# Nanobody variants against a Lactobacillales prealbumin-like fold protein

The target was a prealbumin-like fold domain-containing protein from Lactobacillales.

Target sequence: KTGSVVLNKTDGDTGKTLAGAVFDLYKKNGTKIASGLTTDAKGQIKVNDLKPGDYYFVETAAPAGYELNDSKLNFTVELQTTAKVATVSATNAEKTGSVVLNKTDSD

Starting nanobody, numbered sequentially rather than by an antibody scheme: QLQLVESGGGLVQAGGSLRLSCTASGSTKEMGWFRQGPGKEREFVASIYTADGKTYYVDSVKGRFTISRDNAKNTLYLQMNSLKSEDTAVYYCAAIPENSRFGRWHWGKGTRVTVSS

Computed backbone of the complex, before any changes:
Amino acid sequence: KTGSVVLNKTDGDTGKTLAGAVFDLYKKNGTKIASGLTTDAKGQIKVNDLKPGDYYFVETAAPAGYELNDSKLNFTVELQTTAKVATVSATNAEKTGSVVLNKTDSD
Amino acid sequence: QLQLVESGGGLVQAGGSLRLSCTASGSTKEMGWFRQGPGKEREFVASIYTADGKTYYVDSVKGRFTISRDNAKNTLYLQMNSLKSEDTAVYYCAAIPENSRFGRWHWGKGTRVTVSS
């Protein structure tokens, strides 16, 4: 009996979907299930064939132009009579480049 | 496993055009292009879904690049027009196999594109 998960990756400010974010997937106990999982054009990573249990994703590389957010993103695959797709939301904040002139502004 | 072979890279002047191609050895549900410029992180460029042909582009290439696929040849193309120096990168063909447990992208070896001013 197995389930699945969909990770959805977006810009935390605009909600735009972000391709190119890289994640590793772990069981709750720290056992690595997979590495190098990269979000697609819809900002998604879809994983199938997961046994019931607790898991987490960790971002290992942010999309180009974004700050890394390596917080553990926990989810549970439940034991059910009907298959259920777990959903995980992840966001990145855009790197805001500033010229030296902005740092001298005394607000 | 899934093999991806790119071609079409080269040296081109700013404002010019190049067409990249990539042949896949097996069935895919999504194919696309990523690129990595000098000293930069790898970034998504464009992709196309096999089932419905829907395309996606990073904002910086919209209107300049066109992704397409020849299903009969299992070949992916990237037409790159109005090239800029910032487009200089190694371009990687990438694909998600039809029956992928992890939704993992498989990567080609890359083809270099250099845009000179």

Nothing here rests on measurement; every structure and every effect on binding was predicted.

## The binder's CDR3 loop and the target's strands

With F102->Y introduced into the binder, predicted binding weakened sharply. In the starting sequence, which served as the baseline, F102 lay against the target's I33, A34, L37 and V47, an entirely nonpolar group. The tyrosine design could not be placed reliably on the target. Its added hydroxyl plausibly had neither room nor a polar partner among those side chains, and the swap was dropped.

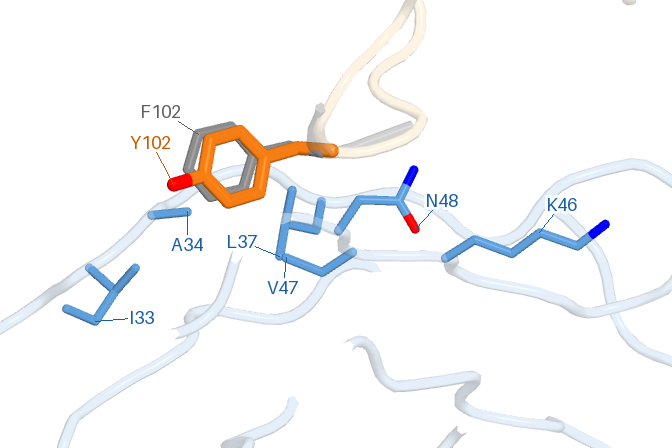
F102->Y beside target I33, A34, L37 and V47, with the old side chain in gray, the new one in orange and target residues in blue. In every panel, a dashed line is a polar contact in that particular model; the description keeps to bonds found in a majority of the models.

When E30->D and F102->L were made together in the baseline, computed binding was far weaker. Binder E30 had hydrogen-bonded to the backbone of target A41 while resting against the like-charged D40, and F102 had covered the nonpolar patch. No dependable complex emerged. Aspartate may have been too short, or leucine a poor substitute for the ring, but the pair could not separate these explanations. Neither was kept.

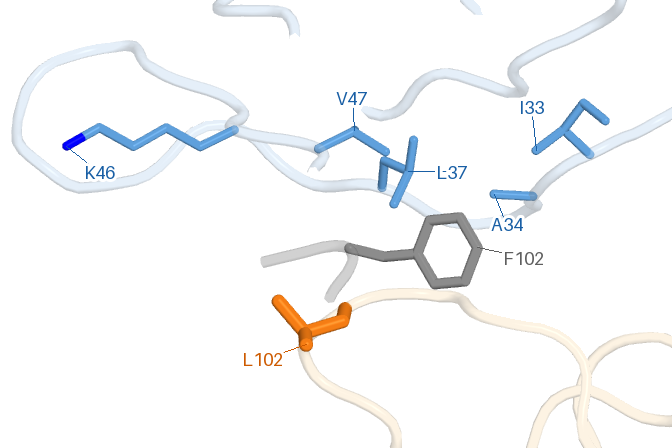
F102->L with target I33, A34, L37 and V47.

The R101->N design was predicted to be a much weaker binder than the baseline. Binder R101 had paired its main chain with that of target N48, hydrogen-bonded to the backbone of N48 and D49, and leaned against D49. Asparagine lacks the reach and charge of arginine, which may have mattered beside an aspartate, though the variant's placement was too uncertain to tell. R101 stayed.

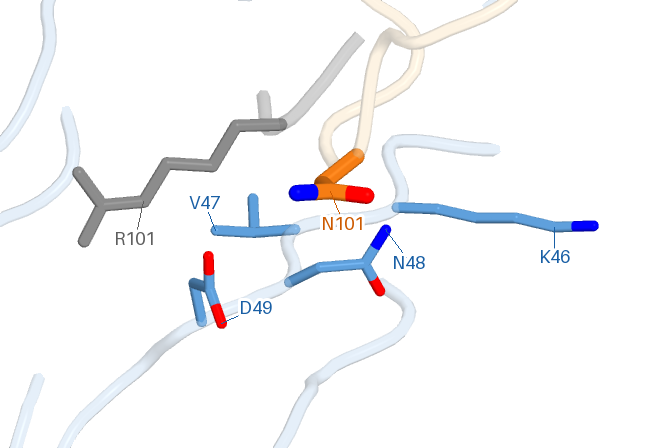
R101->N laid onto the earlier design's pose, near target K46, V47, N48 and D49.

Putting R104->Y into the binder greatly weakened modelled binding. Binder R104 had donated a hydrogen bond to the backbone of target S35, whereas the tyrosine design had no trustworthy binding mode. A stiff, uncharged ring probably could not approach that backbone as the flexible arginine had. The starting sequence remained the baseline.

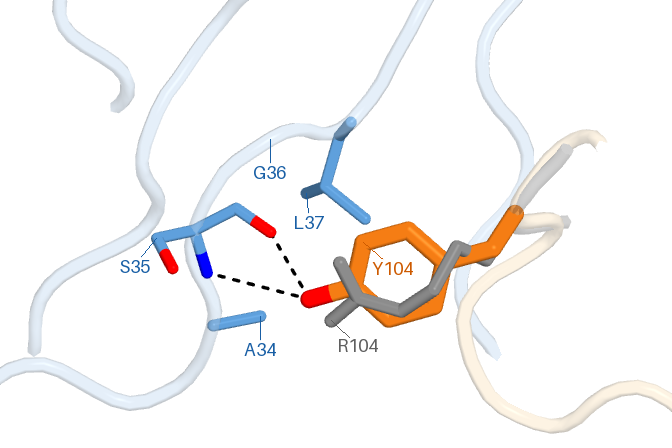
R104->Y alongside target A34, S35, G36 and L37.

When G103->Q was introduced into the baseline, predicted binding improved. Glycine had made a main-chain hydrogen bond with target K46. Glutamine paired its main chain with target T38 instead, and also hydrogen-bonded to the backbone of T38 and Q44. Its amide may have supplied an anchor that glycine, with no side chain, could not.

The surrounding interface shifted too. Binder F34 moved from target T38 to G20, and binder E41 reached target A64 and the backbone of G65. The salt bridge from binder D59 to target K16 disappeared, as did the main-chain bond between binder R101 and target N48. This design became the baseline.

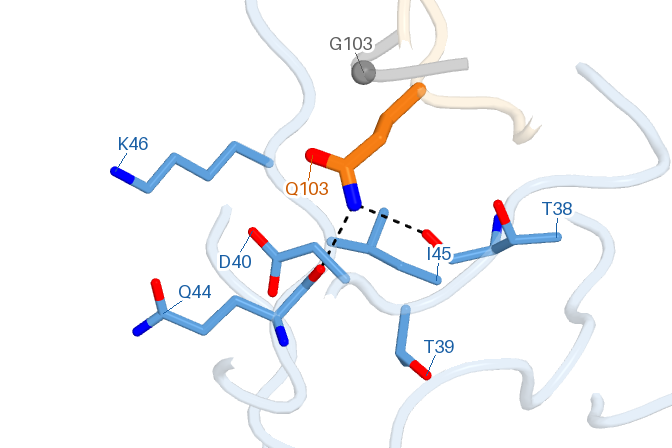
G103->Q among target T38, D40, Q44 and K46.

With W105->R added to the binder, computed binding fell steeply. Binder W105 had rested on target T38 and D40, with hydrogen bonds to T38 and the backbone of T39. Losing the broad indole surface may have been costly in this particular background, but the model gave no reliable arrangement from which to judge. The baseline kept its tryptophan.

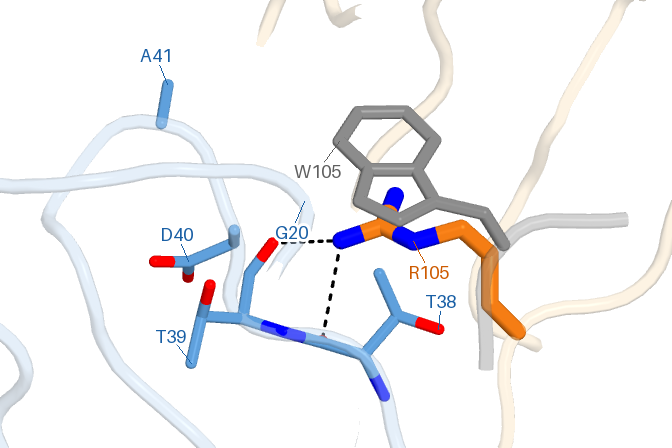
W105->R near target T38, T39 and D40.

## Around target D40 and the neighbouring strands

The E30->P design was predicted to bind far more weakly than the baseline. Binder E30 had hydrogen-bonded to the backbone of target A41 despite the nearby negative charge of D40. Proline removed that charge conflict, yet the complex could not be modelled with confidence. The loss of glutamate's polar reach, or a constrained loop, may have outweighed any relief. The swap was discarded.

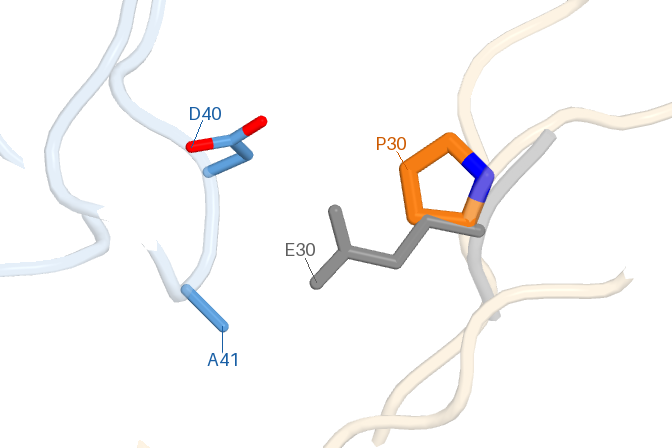
E30->P laid onto the earlier design's pose, beside target D40 and A41.

When F102->G was made in the baseline, modelled binding was severely weakened. Glycine left no side chain to cover target I33, A34, L37 and V47, and no convincing bound structure was found. Together with the tyrosine result, this suggested that the patch needed both bulk and a purely nonpolar surface. Binder F102 was retained.

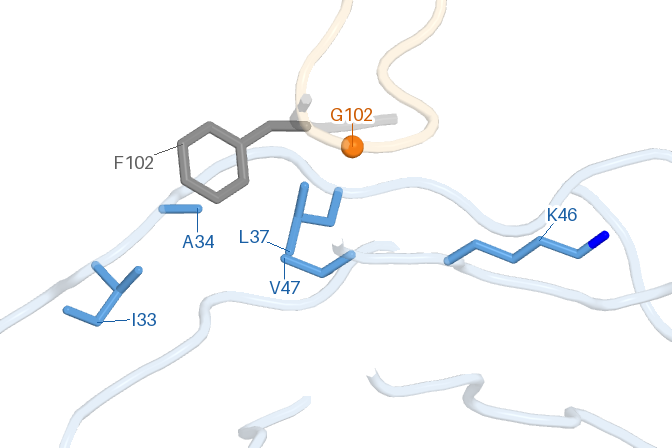
F102->G facing target I33, A34, L37 and V47.

The Y49->F design was predicted to be a far stronger binder than the baseline. Tyrosine had hydrogen-bonded to target D40 and lain against K42. Phenylalanine gave up that bond and settled against both residues, while binder R104 lost contact with target L37. A hydrogen bond at an interface must repay the cost of stripping water from its partners, and this one may not have done so. The swap joined G103->Q in the baseline.

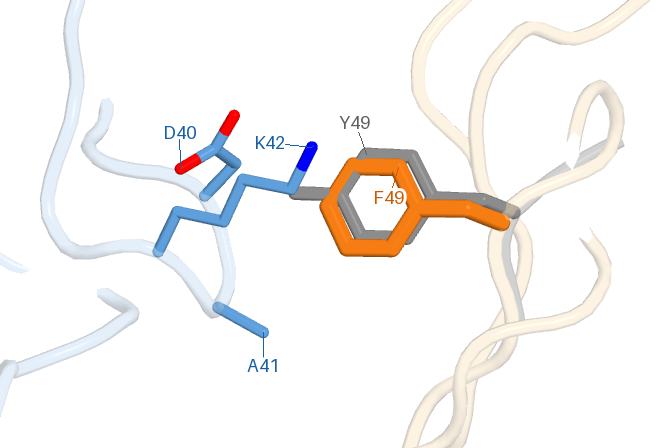
Y49->F next to target D40, A41 and K42.

Introducing Q103->H into the binder weakened predicted binding by a wide margin. Glutamine's bonds to target T38 gave way to main-chain pairing with K46. Histidine also hydrogen-bonded to target D40 and the backbone of Q44 and K46, and pressed against D40, I45 and K46.

Binder R101 regained its main-chain bond with target N48, but binder F34, E41 and F49 lost their links to target G20, G65 and D40, respectively. The ring seemed to pull the interface back toward its starting arrangement, gaining local contacts at the expense of distant ones. Q103 stayed.

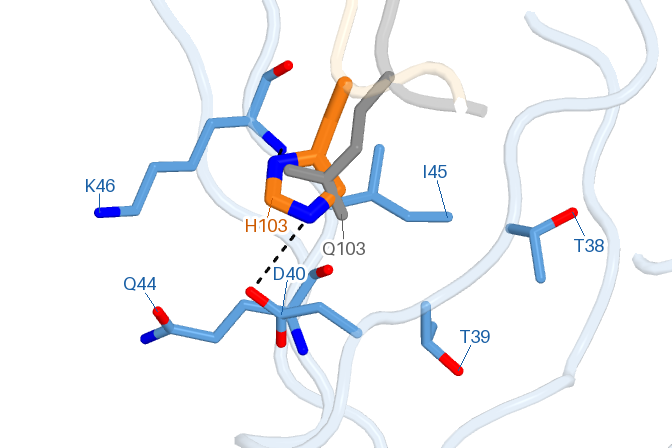
Q103->H among target T38, D40, Q44, I45 and K46.

When F49->E and W105->F entered the baseline together, computed binding dropped greatly. Binder E49 formed a salt bridge with target K42 in place of the ring's contacts with D40 and K42. Binder F105 touched target T38 and D40 but lacked the hydrogen bonds seen with tryptophan. An acid so near D40 may have been unfavorable, although neither swap could be blamed alone. Both were dropped.

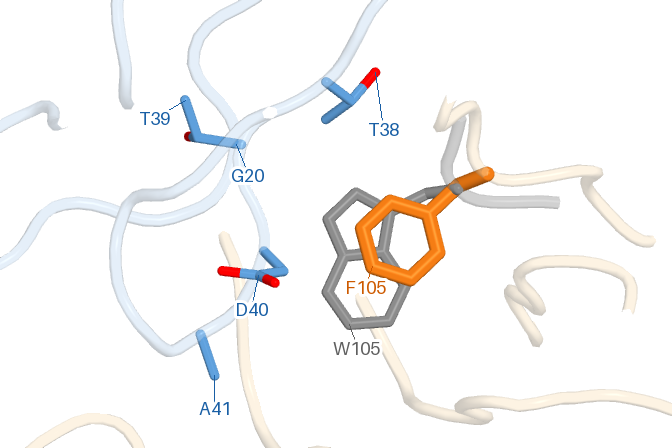
W105->F near target T38, T39 and D40.

The design combining S47->K and R104->L was predicted to bind much more weakly than the baseline. Binder S47 had only grazed target A41, while R104 had bonded to the backbone of target S35 and lain along G36. The variant's position on the target was unresolved. Lysine may have crowded the interface, and a leucine side chain cannot donate a hydrogen bond, so either could have contributed. Neither was carried forward.

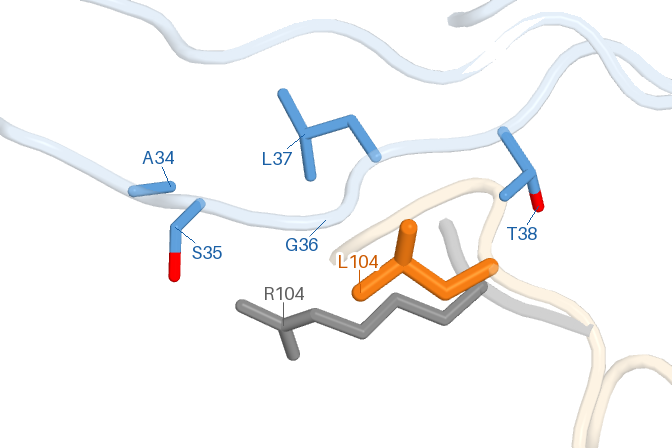
R104->L laid onto the earlier design's pose, by target S35, G36 and L37.

## The periphery and the contacts with target S35, A41 and K42

With E98->L introduced into the binder, predicted binding stayed about the same. Neither glutamate nor leucine made a persistent contact with the target, which probably explained why so large a chemical change mattered so little, even within CDR3. The baseline kept E98.

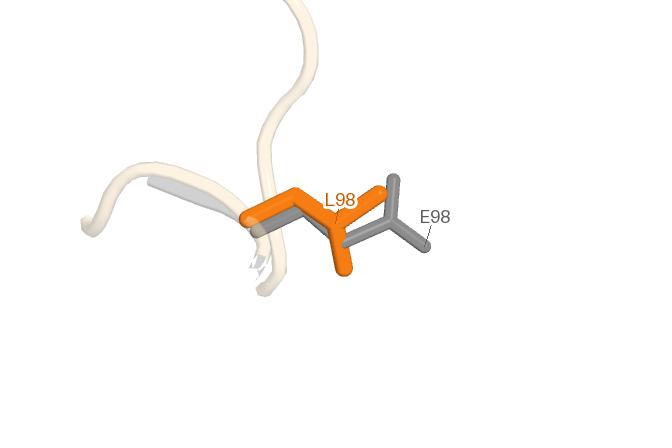
E98->L, with no target residue close enough to be drawn.

When E30->T was made in the baseline, modelled binding was much weaker. Glutamate's hydrogen bond to the backbone of target A41 was again at stake, and the threonine design yielded no reliable complex. Like proline and aspartate, threonine is shorter than glutamate, so reach may have counted for more than repulsion from target D40. Binder E30 remained.

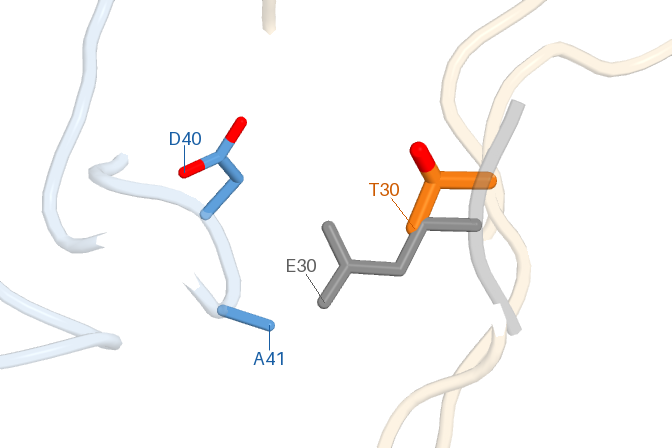
E30->T beside target D40 and A41.

The Y56->R design was computed to be a far weaker binder than the baseline. The ring of binder Y56 had covered target A41 and K42, and the arginine variant could not be positioned with any certainty. The swap removed a flat surface and put a positive charge near a lysine, both plausible penalties. It was not kept.

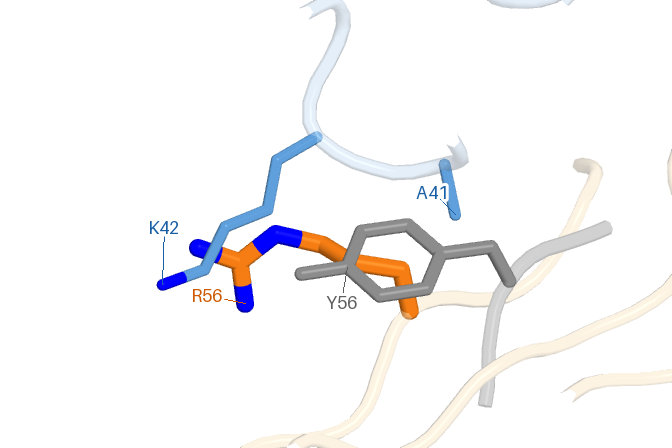
Y56->R with target A41 and K42.

Putting R104->K into the binder weakened predicted binding. Lysine preserved the hydrogen bond to the backbone of target S35 and the contact with G36, and additionally touched L37. Elsewhere, binder W105 lost its main-chain bond to target T38, while binder R101 re-engaged target N48 and D49. Lysine thus appeared to be only a partial substitute, perhaps because arginine's broader guanidinium group held the loop differently. R104 stayed.

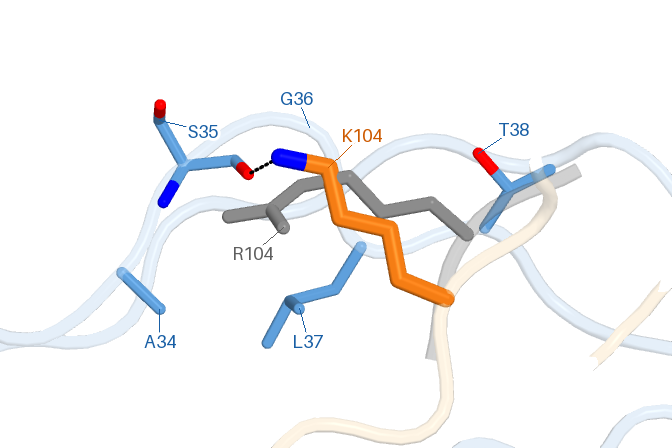
R104->K alongside target S35, G36, L37 and T38.

When Y56->H was introduced into the baseline, computed binding was weakened, and the swap was set aside. Histidine met target A41 and K42 just as tyrosine had, so the contacts did not explain the loss. The penalty was milder than with arginine, consistent with some preference for an aromatic ring here.

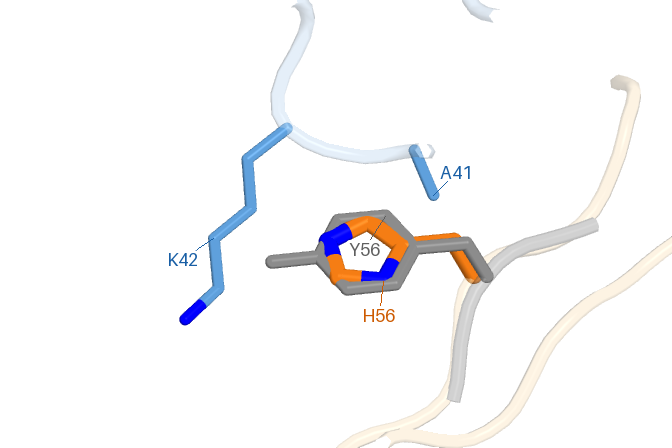
Y56->H with target A41 and K42.

The F49->M design was predicted to bind far less strongly than the baseline. Methionine still touched target K42 but no longer D40. Binder W105 again lost its main-chain bond to target T38, as binder R101 returned to target N48 and D49. Being nonpolar was apparently not enough at position 49, where a flat ring without a hydroxyl may have best spanned D40 and K42. F49 was kept.

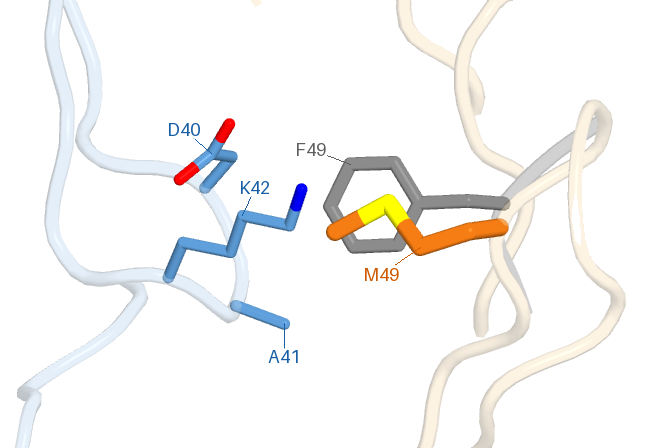
F49->M next to target D40, A41 and K42.

With K54->E and W105->R introduced together, predicted binding improved, and both swaps were kept. Binder K54 had made no lasting target contact, whereas E54 formed a salt bridge with target K42. Binder R105, like the tryptophan, lay against target T38 and bonded to the backbone of T39, and it made its own hydrogen bond to T38 in place of the main-chain one. Binder E30 also came to rest against target D40.

Reversing a charge beside a target lysine offered an appealing explanation, since W105->R alone had fared very badly. However, that earlier design also lacked F49, and K54->E was never tried alone, so the gain could be assigned only to the pair.

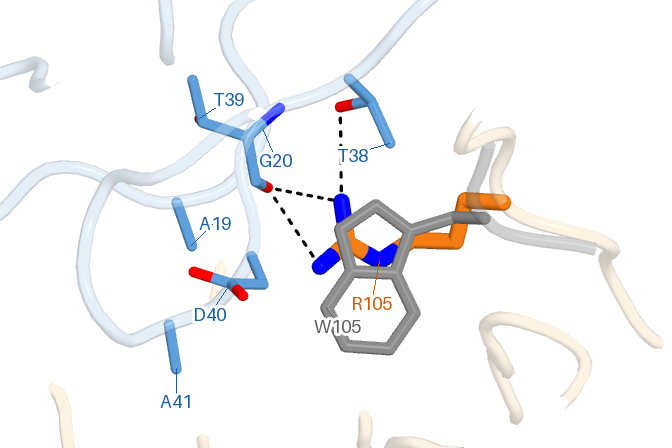
W105->R near target G20, T38, T39 and D40.

## The interface as a whole

The best design of the series carried Y49->F, K54->E, G103->Q and W105->R. It was predicted to bind far better than the start, and its interface was modelled with confidence.

Final sequence: QLQLVESGGGLVQAGGSLRLSCTASGSTKEMGWFRQGPGKEREFVASIFTADGETYYVDSVKGRFTISRDNAKNTLYLQMNSLKSEDTAVYYCAAIPENSRFQRRHWGKGTRVTVSS

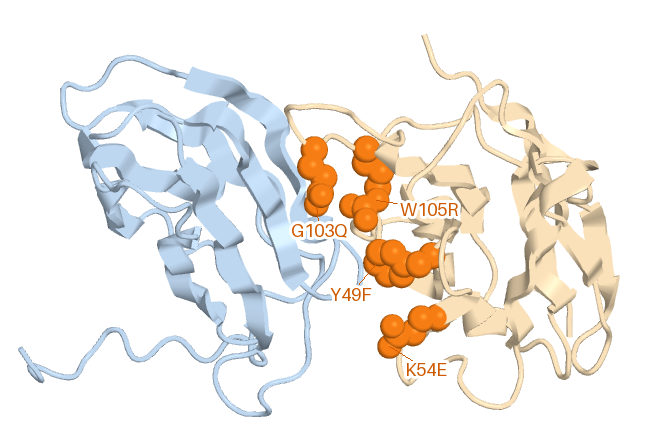
The whole final complex, with the target in pale blue, the binder in pale orange and the side chains that differ from the start as orange spheres.

Along the target's strands, the predictions favored a nonpolar anchor flanked by side chains that could hydrogen-bond to exposed backbone. Binder F102 supplied the anchor against target I33, A34, L37 and V47. Around it, the preferred residues were arginine at 101 for target D49, glutamine at 103 for target T38 and Q44, and arginine at 104 for target S35.

Around target D40, A41 and K42, the predictions favored aromatic rings, with phenylalanine at binder position 49 and tyrosine at 56, and the full length of glutamate at 30. Glutamate at 54, facing target K42, and arginine at 105, facing target T38, were supported only together and with F49 present.

The changes to avoid, on these predictions, were adding a hydroxyl or removing the ring at binder position 102, shortening 30 or 101, replacing the arginine at 104, placing histidine at 103 or 56, and giving up the rings at 49 and 56. Extra polar contacts were no guarantee of stronger predicted binding, and the modelled target appeared to reward them only when the rest of the interface stayed well seated.